Student: The target is an NmrA-like domain-containing protein from Rhizoctonia solani.

Target sequence: MSTKTVALAGANGYVGKAFAKEFLQQGLDLRILTRGESINSAPLQEFKSKGASLHAISYDDEASIVKALQGVDVVVSTVAGTALVSAQVPLIKAAKAAA

Starting minibinder: MSEEEEEEELEERLKELAKRLAKILKKKGKPYLVQLPFPDGEDEELRREMLDIFDKTIDEYEKELQ

A model of the two together, with the target as the first chain:
Amino acid sequence: MSTKTVALAGANGYVGKAFAKEFLQQGLDLRILTRGESINSAPLQEFKSKGASLHAISYDDEASIVKALQGVDVVVSTVAGTALVSAQVPLIKAAKAAA
Amino acid sequence: MSEEEEEEELEERLKELAKRLAKILKKKGKPYLVQLPFPDGEDEELRREMLDIFDKTIDEYEKELQ
């Protein structure tokens, strides 16, 4: 069986950090979706040093998300609940388009 | 129970849920989309309720593997 590629949104948050850690420890191919202004943050750079790839996206640009999801087996979103309209809905739309 | 003890308990629950989901994803990439939204804010009771929902969601995924 090939390694599963998991795209994770929200890796910089409380829930997302825990999931990113475990996904890496369990040997998943972790692809972190993040806004460009967050990509140099300490938590995301630490995940990158442990093998994750960082992909900049814009939630106002569905195509940027669809591009980042090419070849992904599973999309996991741990973005905050207050980001339902600004992030979760765009993620759902992009995930459907990329499938 | 102090706020520090409650936060540590919630973090341990979260770590365990993440391990369970990771094992599911390694076996099968189904479902294609998993949403685990977490409330912003500092309300620990809301966080506990959301972790209960995560637990049930992951239980359903585990059952689908059988």

Tutor: The structures and effects on binding are all a model's predictions, plausible guesses rather than measurements.

Student: What happens with Leu17Glu and Asp40Gly?

Tutor: Predicted affinity falls sharply, and the mutant has no reliable pose. Leu17, in the binder's first helix, grazes target Phe19, while the loop residue Asp40 hydrogen-bonds to target Thr82. A charge beside an aromatic ring could be costly, as could losing that bond.

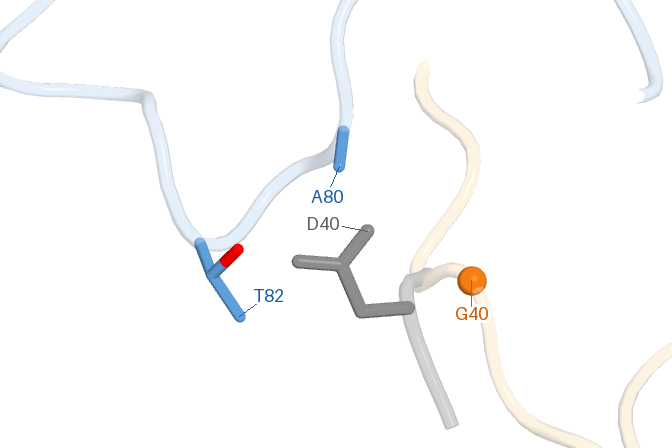
Asp40Gly near target Ala80 and Thr82, with the old side chain gray, the new one orange and the target's residues blue. In every panel, a dashed line is a polar contact in that particular model; the description keeps to bonds found in a majority of the models.

Student: How about Pro31Met with Tyr32His, in the loop before the binder's strand?

Tutor: The modelled interaction is about as strong as before. Met31 has an amide hydrogen that proline lacks, and it makes a backbone hydrogen bond with target Asp73. His32, though, gives up tyrosine's packing on target Val75, Ala95 and Ala99 and its backbone bond to Val75. Gain and loss may cancel.

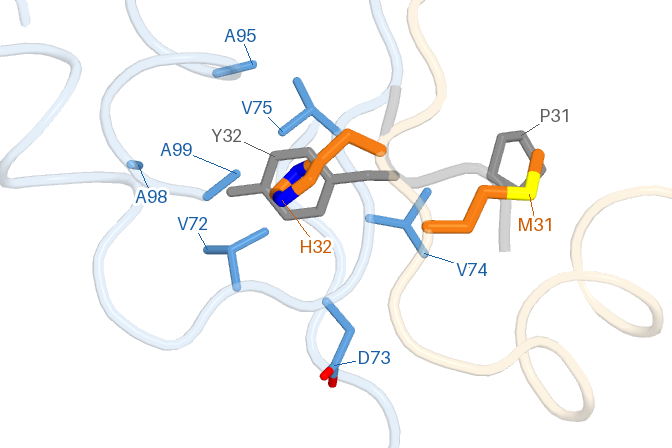
Tyr32His and Pro31Met, with target Asp73, Val75, Ala95 and Ala99.

Student: And Lys28Tyr with Leu36Lys?

Tutor: The modelled interaction gets much weaker, with no dependable pose. Binder Lys28 only brushes target Lys4, whereas Leu36, just past the strand, rests on target Phe19 and bonds to Ser77 through the backbone. I suspect burying a charge there is the larger problem, but the edits come together.

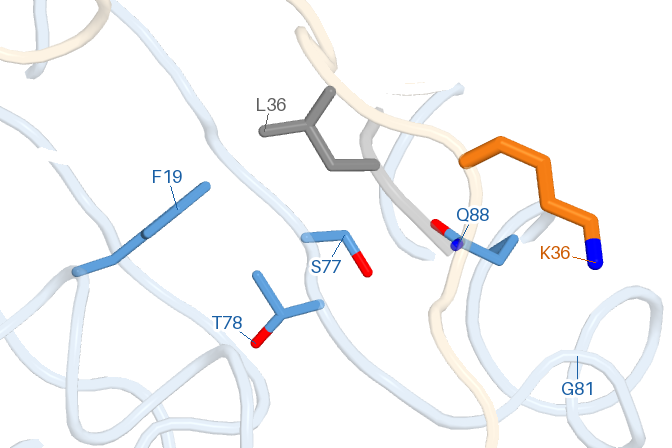
Leu36Lys, with target Phe19, Ser77 and Thr78.

Student: What does Leu10Gly do?

Tutor: Predicted affinity hardly moves. Either residue at this first-helix position makes only glancing contact with target Tyr14, so the leucine seems to contribute little. Binder Asp40 also stops packing on target Thr82, at no evident cost.

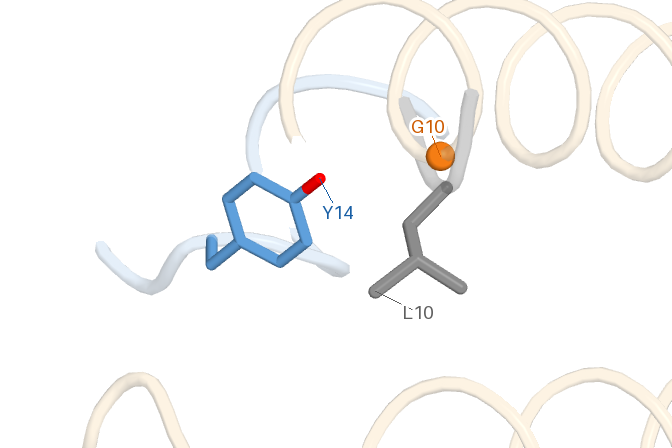
Leu10Gly beside target Tyr14.

Student: What about Lys26Phe?

Tutor: Predicted affinity falls. Near the end of the first helix, binder Lys26 lies against target Gln26 and Leu28 and hydrogen-bonds to the Gln26 backbone. Phenylalanine keeps only the Leu28 contact. Its ring cannot donate that bond, which probably explains the loss.

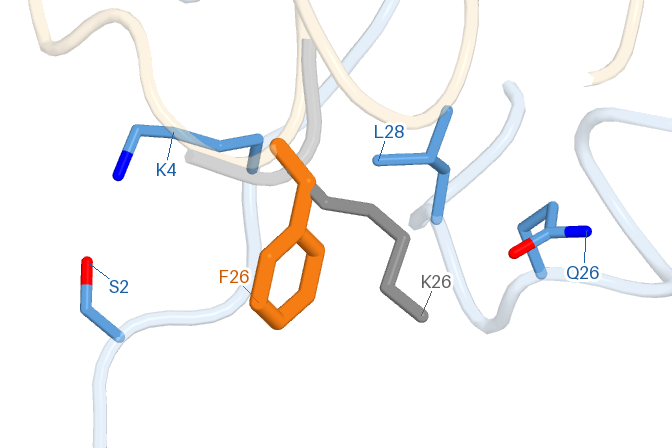
Lys26Phe, with target Gln26 and Leu28.

Student: Suppose Ala18Ile is combined with Leu36Lys?

Tutor: There is a large fall in predicted affinity, and the model cannot settle on a pose. Binder Ala18 sits against target Phe19 and Glu22, where isoleucine may be too bulky. But Lys36 again replaces a leucine that contacts Phe19, so either edit could be responsible.

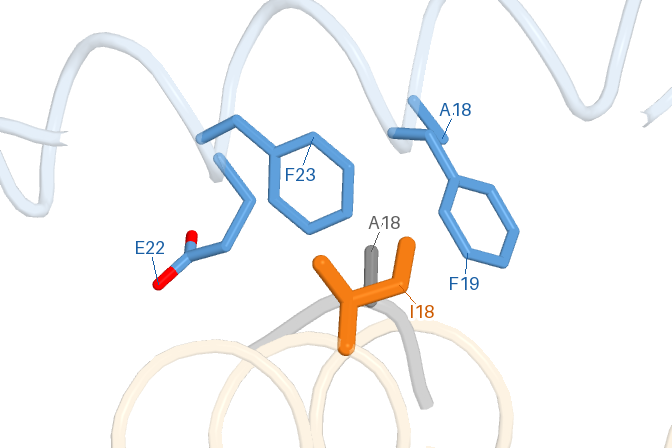
Ala18Ile, with target Phe19 and Glu22.

Student: And Ala18Asn alone?

Tutor: The modelled interaction is far weaker, again without a trustworthy pose. Here position 18 alone accounts for it. Alanine's methyl group presumably lets the binder's helix lie close to target Phe19 and Glu22, leaving little room for a larger, polar amide.

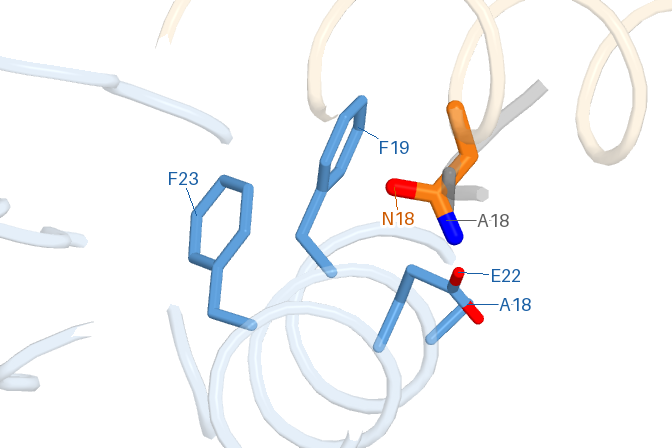
Ala18Asn, with target Phe19, Glu22 and Phe23.

Student: How does Leu14Ala fare?

Tutor: It lowers predicted affinity. From the first helix, binder Leu14 reaches target Tyr14, Val15, Ala18 and Phe19, while alanine merely skims the last two. Binder Glu7 and Leu21 pick up contacts, but apparently not enough to replace that hydrophobic surface.

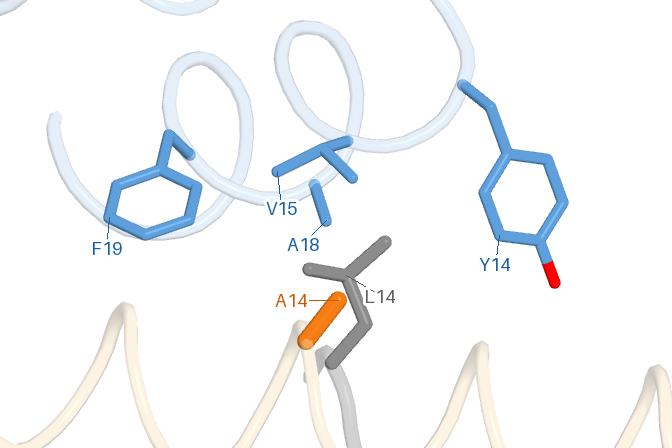
Leu14Ala, with target Tyr14, Val15, Ala18 and Phe19.

Student: What comes of Ala22Asn with Leu33Ile?

Tutor: Predicted affinity drops steeply, and no convincing pose emerges. Binder Ala22 tucks against target Phe23 and Gln26, and Leu33, on the strand, touches target Val75 and Ile92. Asparagine may crowd the helix contact, or isoleucine's branch may fit the strand site poorly.

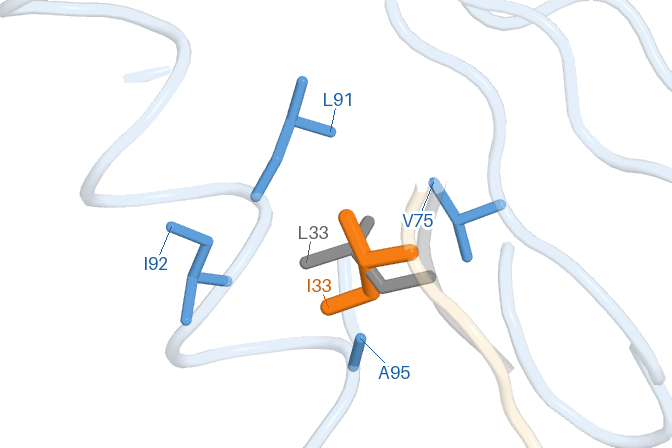
Leu33Ile, with target Val75, Ile92 and Ala95.

Student: And Lys30Arg with Glu44Pro?

Tutor: Predicted affinity rises, and this mutant becomes the incumbent, carrying both edits forward. The loop residue Lys30 has no lasting target contact, but arginine forms a salt bridge with target Asp73 and lies against Lys4 despite their like charges. Position 44, in the second helix, stays off the target, though nearby Arg47 now meets target Tyr14. The salt bridge is an appealing explanation, but proline could help indirectly.

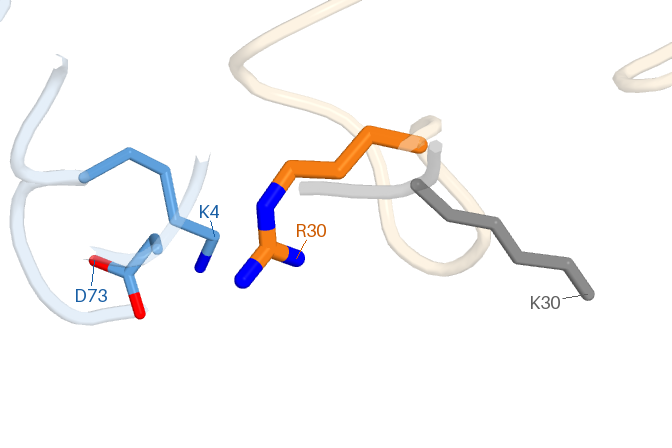
Lys30Arg, with target Lys4 and Asp73.

Student: What do Pro31Phe and Pro37Asn do to that incumbent?

Tutor: They make the modelled interaction much weaker. Both loop prolines touch the target only lightly. Phe31 gains a backbone bond with target Asp73, and Asn37 a hydrogen bond to target Gln88. These look like gains, so the contacts don't explain the result.

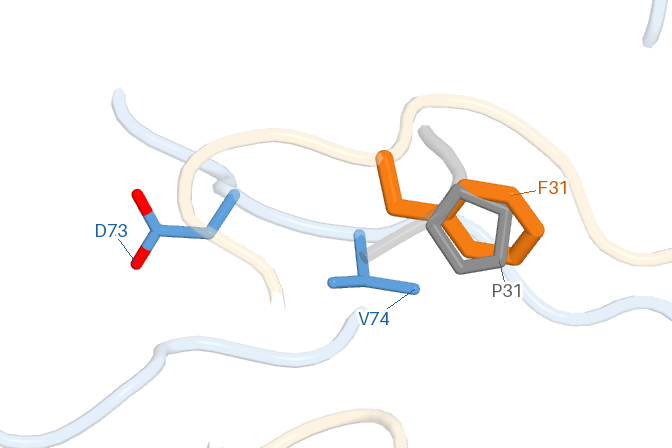
Pro31Phe, with target Asp73 and Val74.

Student: How about Lys28Ile with Leu33Phe?

Tutor: Predicted affinity goes down. Ile28 gains a backbone hydrogen bond to target Lys4, and Phe33 adds target Leu91 and Ala95 to leucine's contacts. Yet binder Gln35 loses its hydrogen bond to target Gln88 and its packing on Ile92. The larger ring may disturb its neighbour on the strand, though neither edit is isolated.

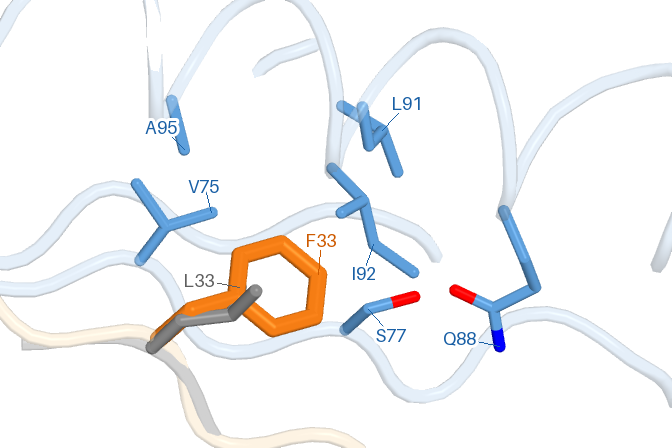
Leu33Phe, with target Val75, Gln88, Leu91, Ile92 and Ala95.

Student: And Glu11Val with Pro37Phe?

Tutor: The modelled interaction weakens greatly, leaving no credible pose. In the incumbent, Glu11 just brushes target Tyr14, and Pro37 lies lightly against target Ser77, Val79, Gly81 and Gln88. A phenyl ring might not fit there, or valine might unsettle the first helix.

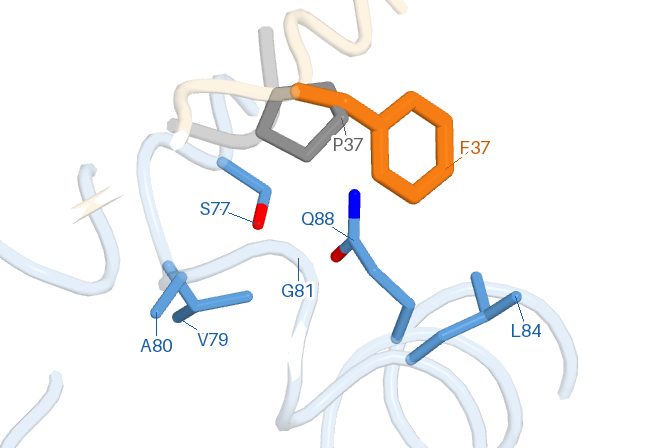
Pro37Phe, with target Ser77, Val79, Gly81 and Gln88.

Student: What happens with Leu10Asn and Leu25Ile?

Tutor: The modelled interaction gets stronger, so both edits join the incumbent. Asn10, like leucine, scarcely meets target Tyr14. Ile25 keeps target Phe23 and Val74 and, in this comparison, trades Val6 for Leu28. Binder Leu21 now reaches target Val76, Glu7 hydrogen-bonds to Tyr14, and Lys26 loses its bond to Gln26 while its backbone gains one to Lys4. The helix may seat better, but I can't credit either edit alone.

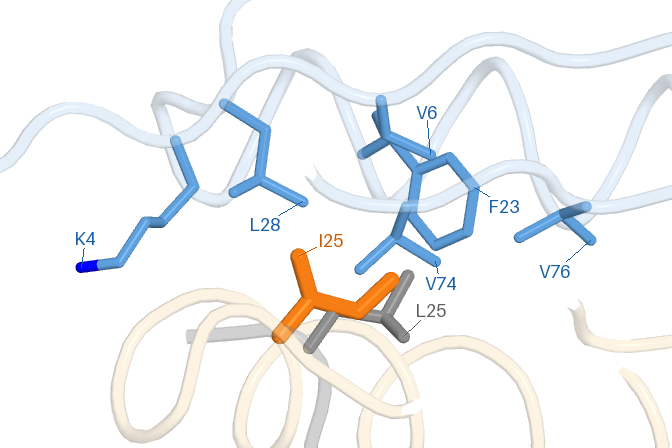
Leu25Ile, with target Val6, Phe23, Leu28 and Val74.

Student: What about Ala18His with Leu36Asp?

Tutor: Predicted affinity falls a long way, and the pose is uncertain. Both original binder residues lie on target Phe19. Histidine brings bulk to a close contact and aspartate brings charge to a hydrophobic one, so either could spoil the fit.

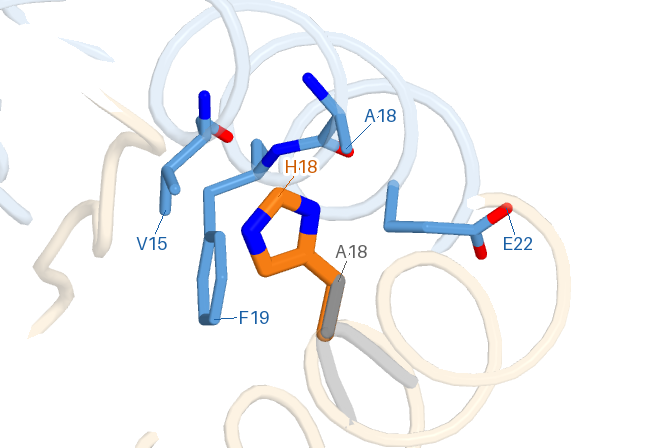
Ala18His, with the mutant laid onto the earlier design's pose, near target Phe19 and Glu22.

Student: And Leu33Pro with Arg47Lys?

Tutor: The result is a far weaker modelled interaction. Lys47 still rests on target Tyr14, as arginine does. Pro33, however, loses Ile92 and only grazes Val75 and Ala95 on the target, while binder Tyr32 loses its Val75 packing and its bond to the Ala95 backbone. Proline suits strands poorly, making it the likelier cause.

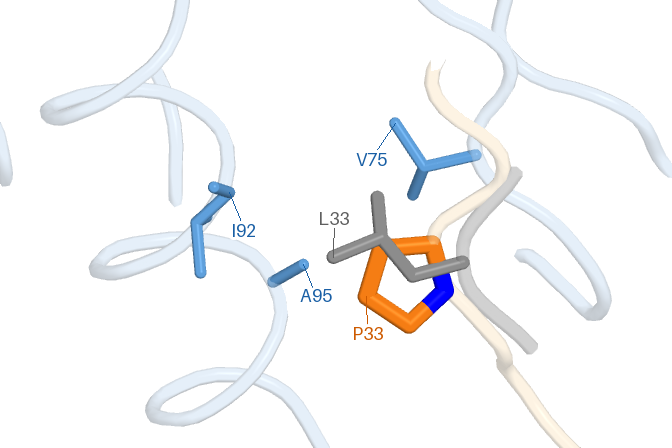
Leu33Pro, with target Val75, Ile92 and Ala95.

Student: What does Pro37Asn do by itself?

Tutor: Predicted affinity rises, and Asn37 is kept in the incumbent. Where proline makes only light contact, asparagine hydrogen-bonds to target Ser77, Gln88 and the backbone of Val79. Its amide can both donate and accept, which seems to suit this polar spot and outweigh some packing lost by binder Leu14 and Phe38. That casts suspicion on Phe31 in the earlier pairing, although the incumbent has also changed since then.

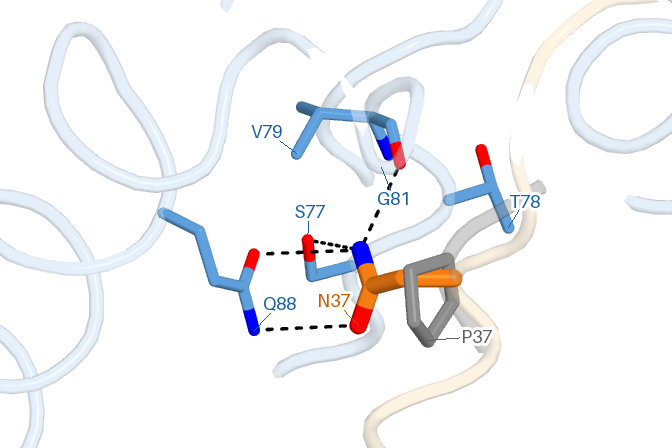
Pro37Asn, with target Ser77, Val79 and Gln88.

Student: How do Leu21His and Leu36Ile fare?

Tutor: The modelled interaction gets weaker. In the first helix, Leu21 packs against target Phe19, Phe23 and Val76, but histidine keeps only Phe19. Ile36 preserves leucine's contacts and adds target Val15. Binder Lys26, Tyr32 and Gln35 also lose hydrogen bonds. A polar ring in a hydrophobic patch is the more plausible cause, though that is an inference.

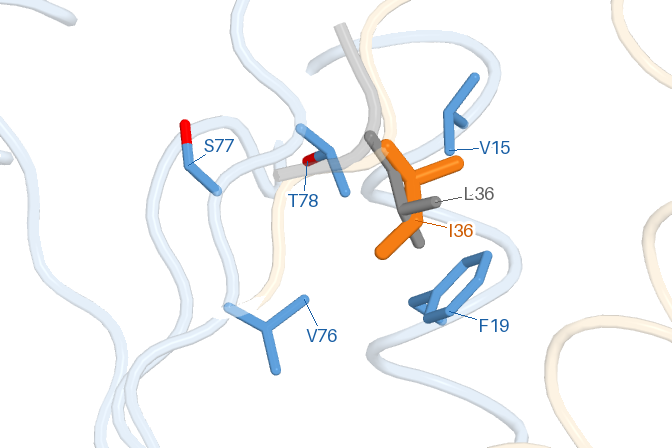
Leu36Ile, with target Val15, Phe19 and Ser77.

Student: And Ala18Val with Asp40Glu?

Tutor: Predicted affinity falls heavily. Val18 still contacts target Phe19 and Glu22, and Glu40 packs against target Ala80, which aspartate only brushes. But binder Glu7 and Leu14 lose their hold on target Tyr14, even as Glu11 gains a bond to it. Valine may shift the helix, consistent with the other larger residues at 18, though Glu40 could contribute.

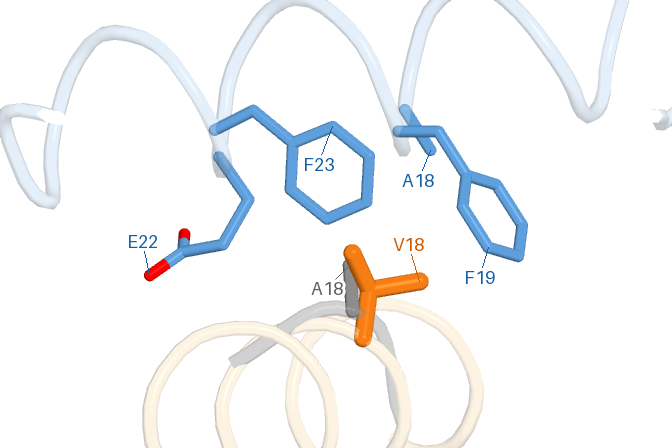
Ala18Val, with target Phe19 and Glu22.

Student: Which design comes out best overall?

Tutor: The incumbent, carrying Leu10Asn, Leu25Ile, Lys30Arg, Pro37Asn and Glu44Pro. Its predicted affinity is far above the starting design's, and the model is confident about its interface.

Final sequence: MSEEEEEEENEERLKELAKRLAKIIKKKGRPYLVQLNFPDGEDPELRREMLDIFDKTIDEYEKELQ

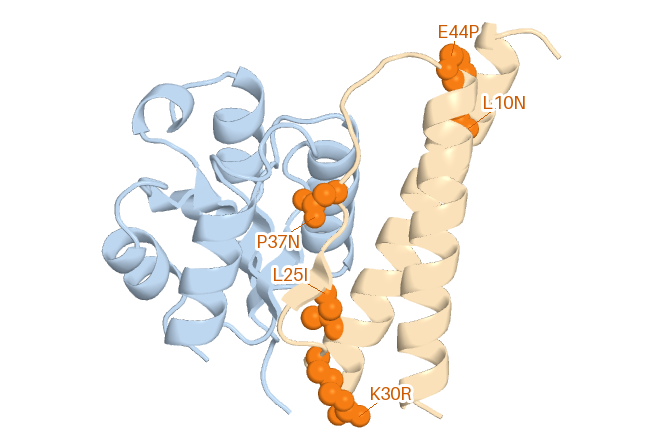
The whole final complex, with the target pale blue, the binder pale orange and the side chains that differ from the start as orange spheres.

Student: So what does this target want from a binder?

Tutor: The predictions favor a helix laid across its hydrophobic face, from Tyr14 through Phe19 and Phe23 to Leu28, and a strand paired with its backbone at Val75 and Ser77.

On the binder's helix, they favor sizeable aliphatic side chains at 14, 21 and 25, with small alanines at 18 and probably 22. Lysine at 26 does better than phenylalanine, while position 10 is forgiving.

Along the strand and its flanks, they favor Tyr32 and Leu33 against target Val75, Val34 for backbone pairing, and Leu36 against target Phe19. Polar side chains belong where they find partners: Gln35 with target Gln88, and Asn37 with target Ser77, Val79 and Gln88. Arg30 may help near target Asp73, although its salt bridge is not a steady feature of the final model.

The changes to avoid are enlarging position 18, trimming 14, and placing charge at 36, a polar residue at 21 or proline in the strand. The last three rest on paired edits, so they are less certain. Extra contacts are not enough either, since several mutants gain them and still lose predicted affinity.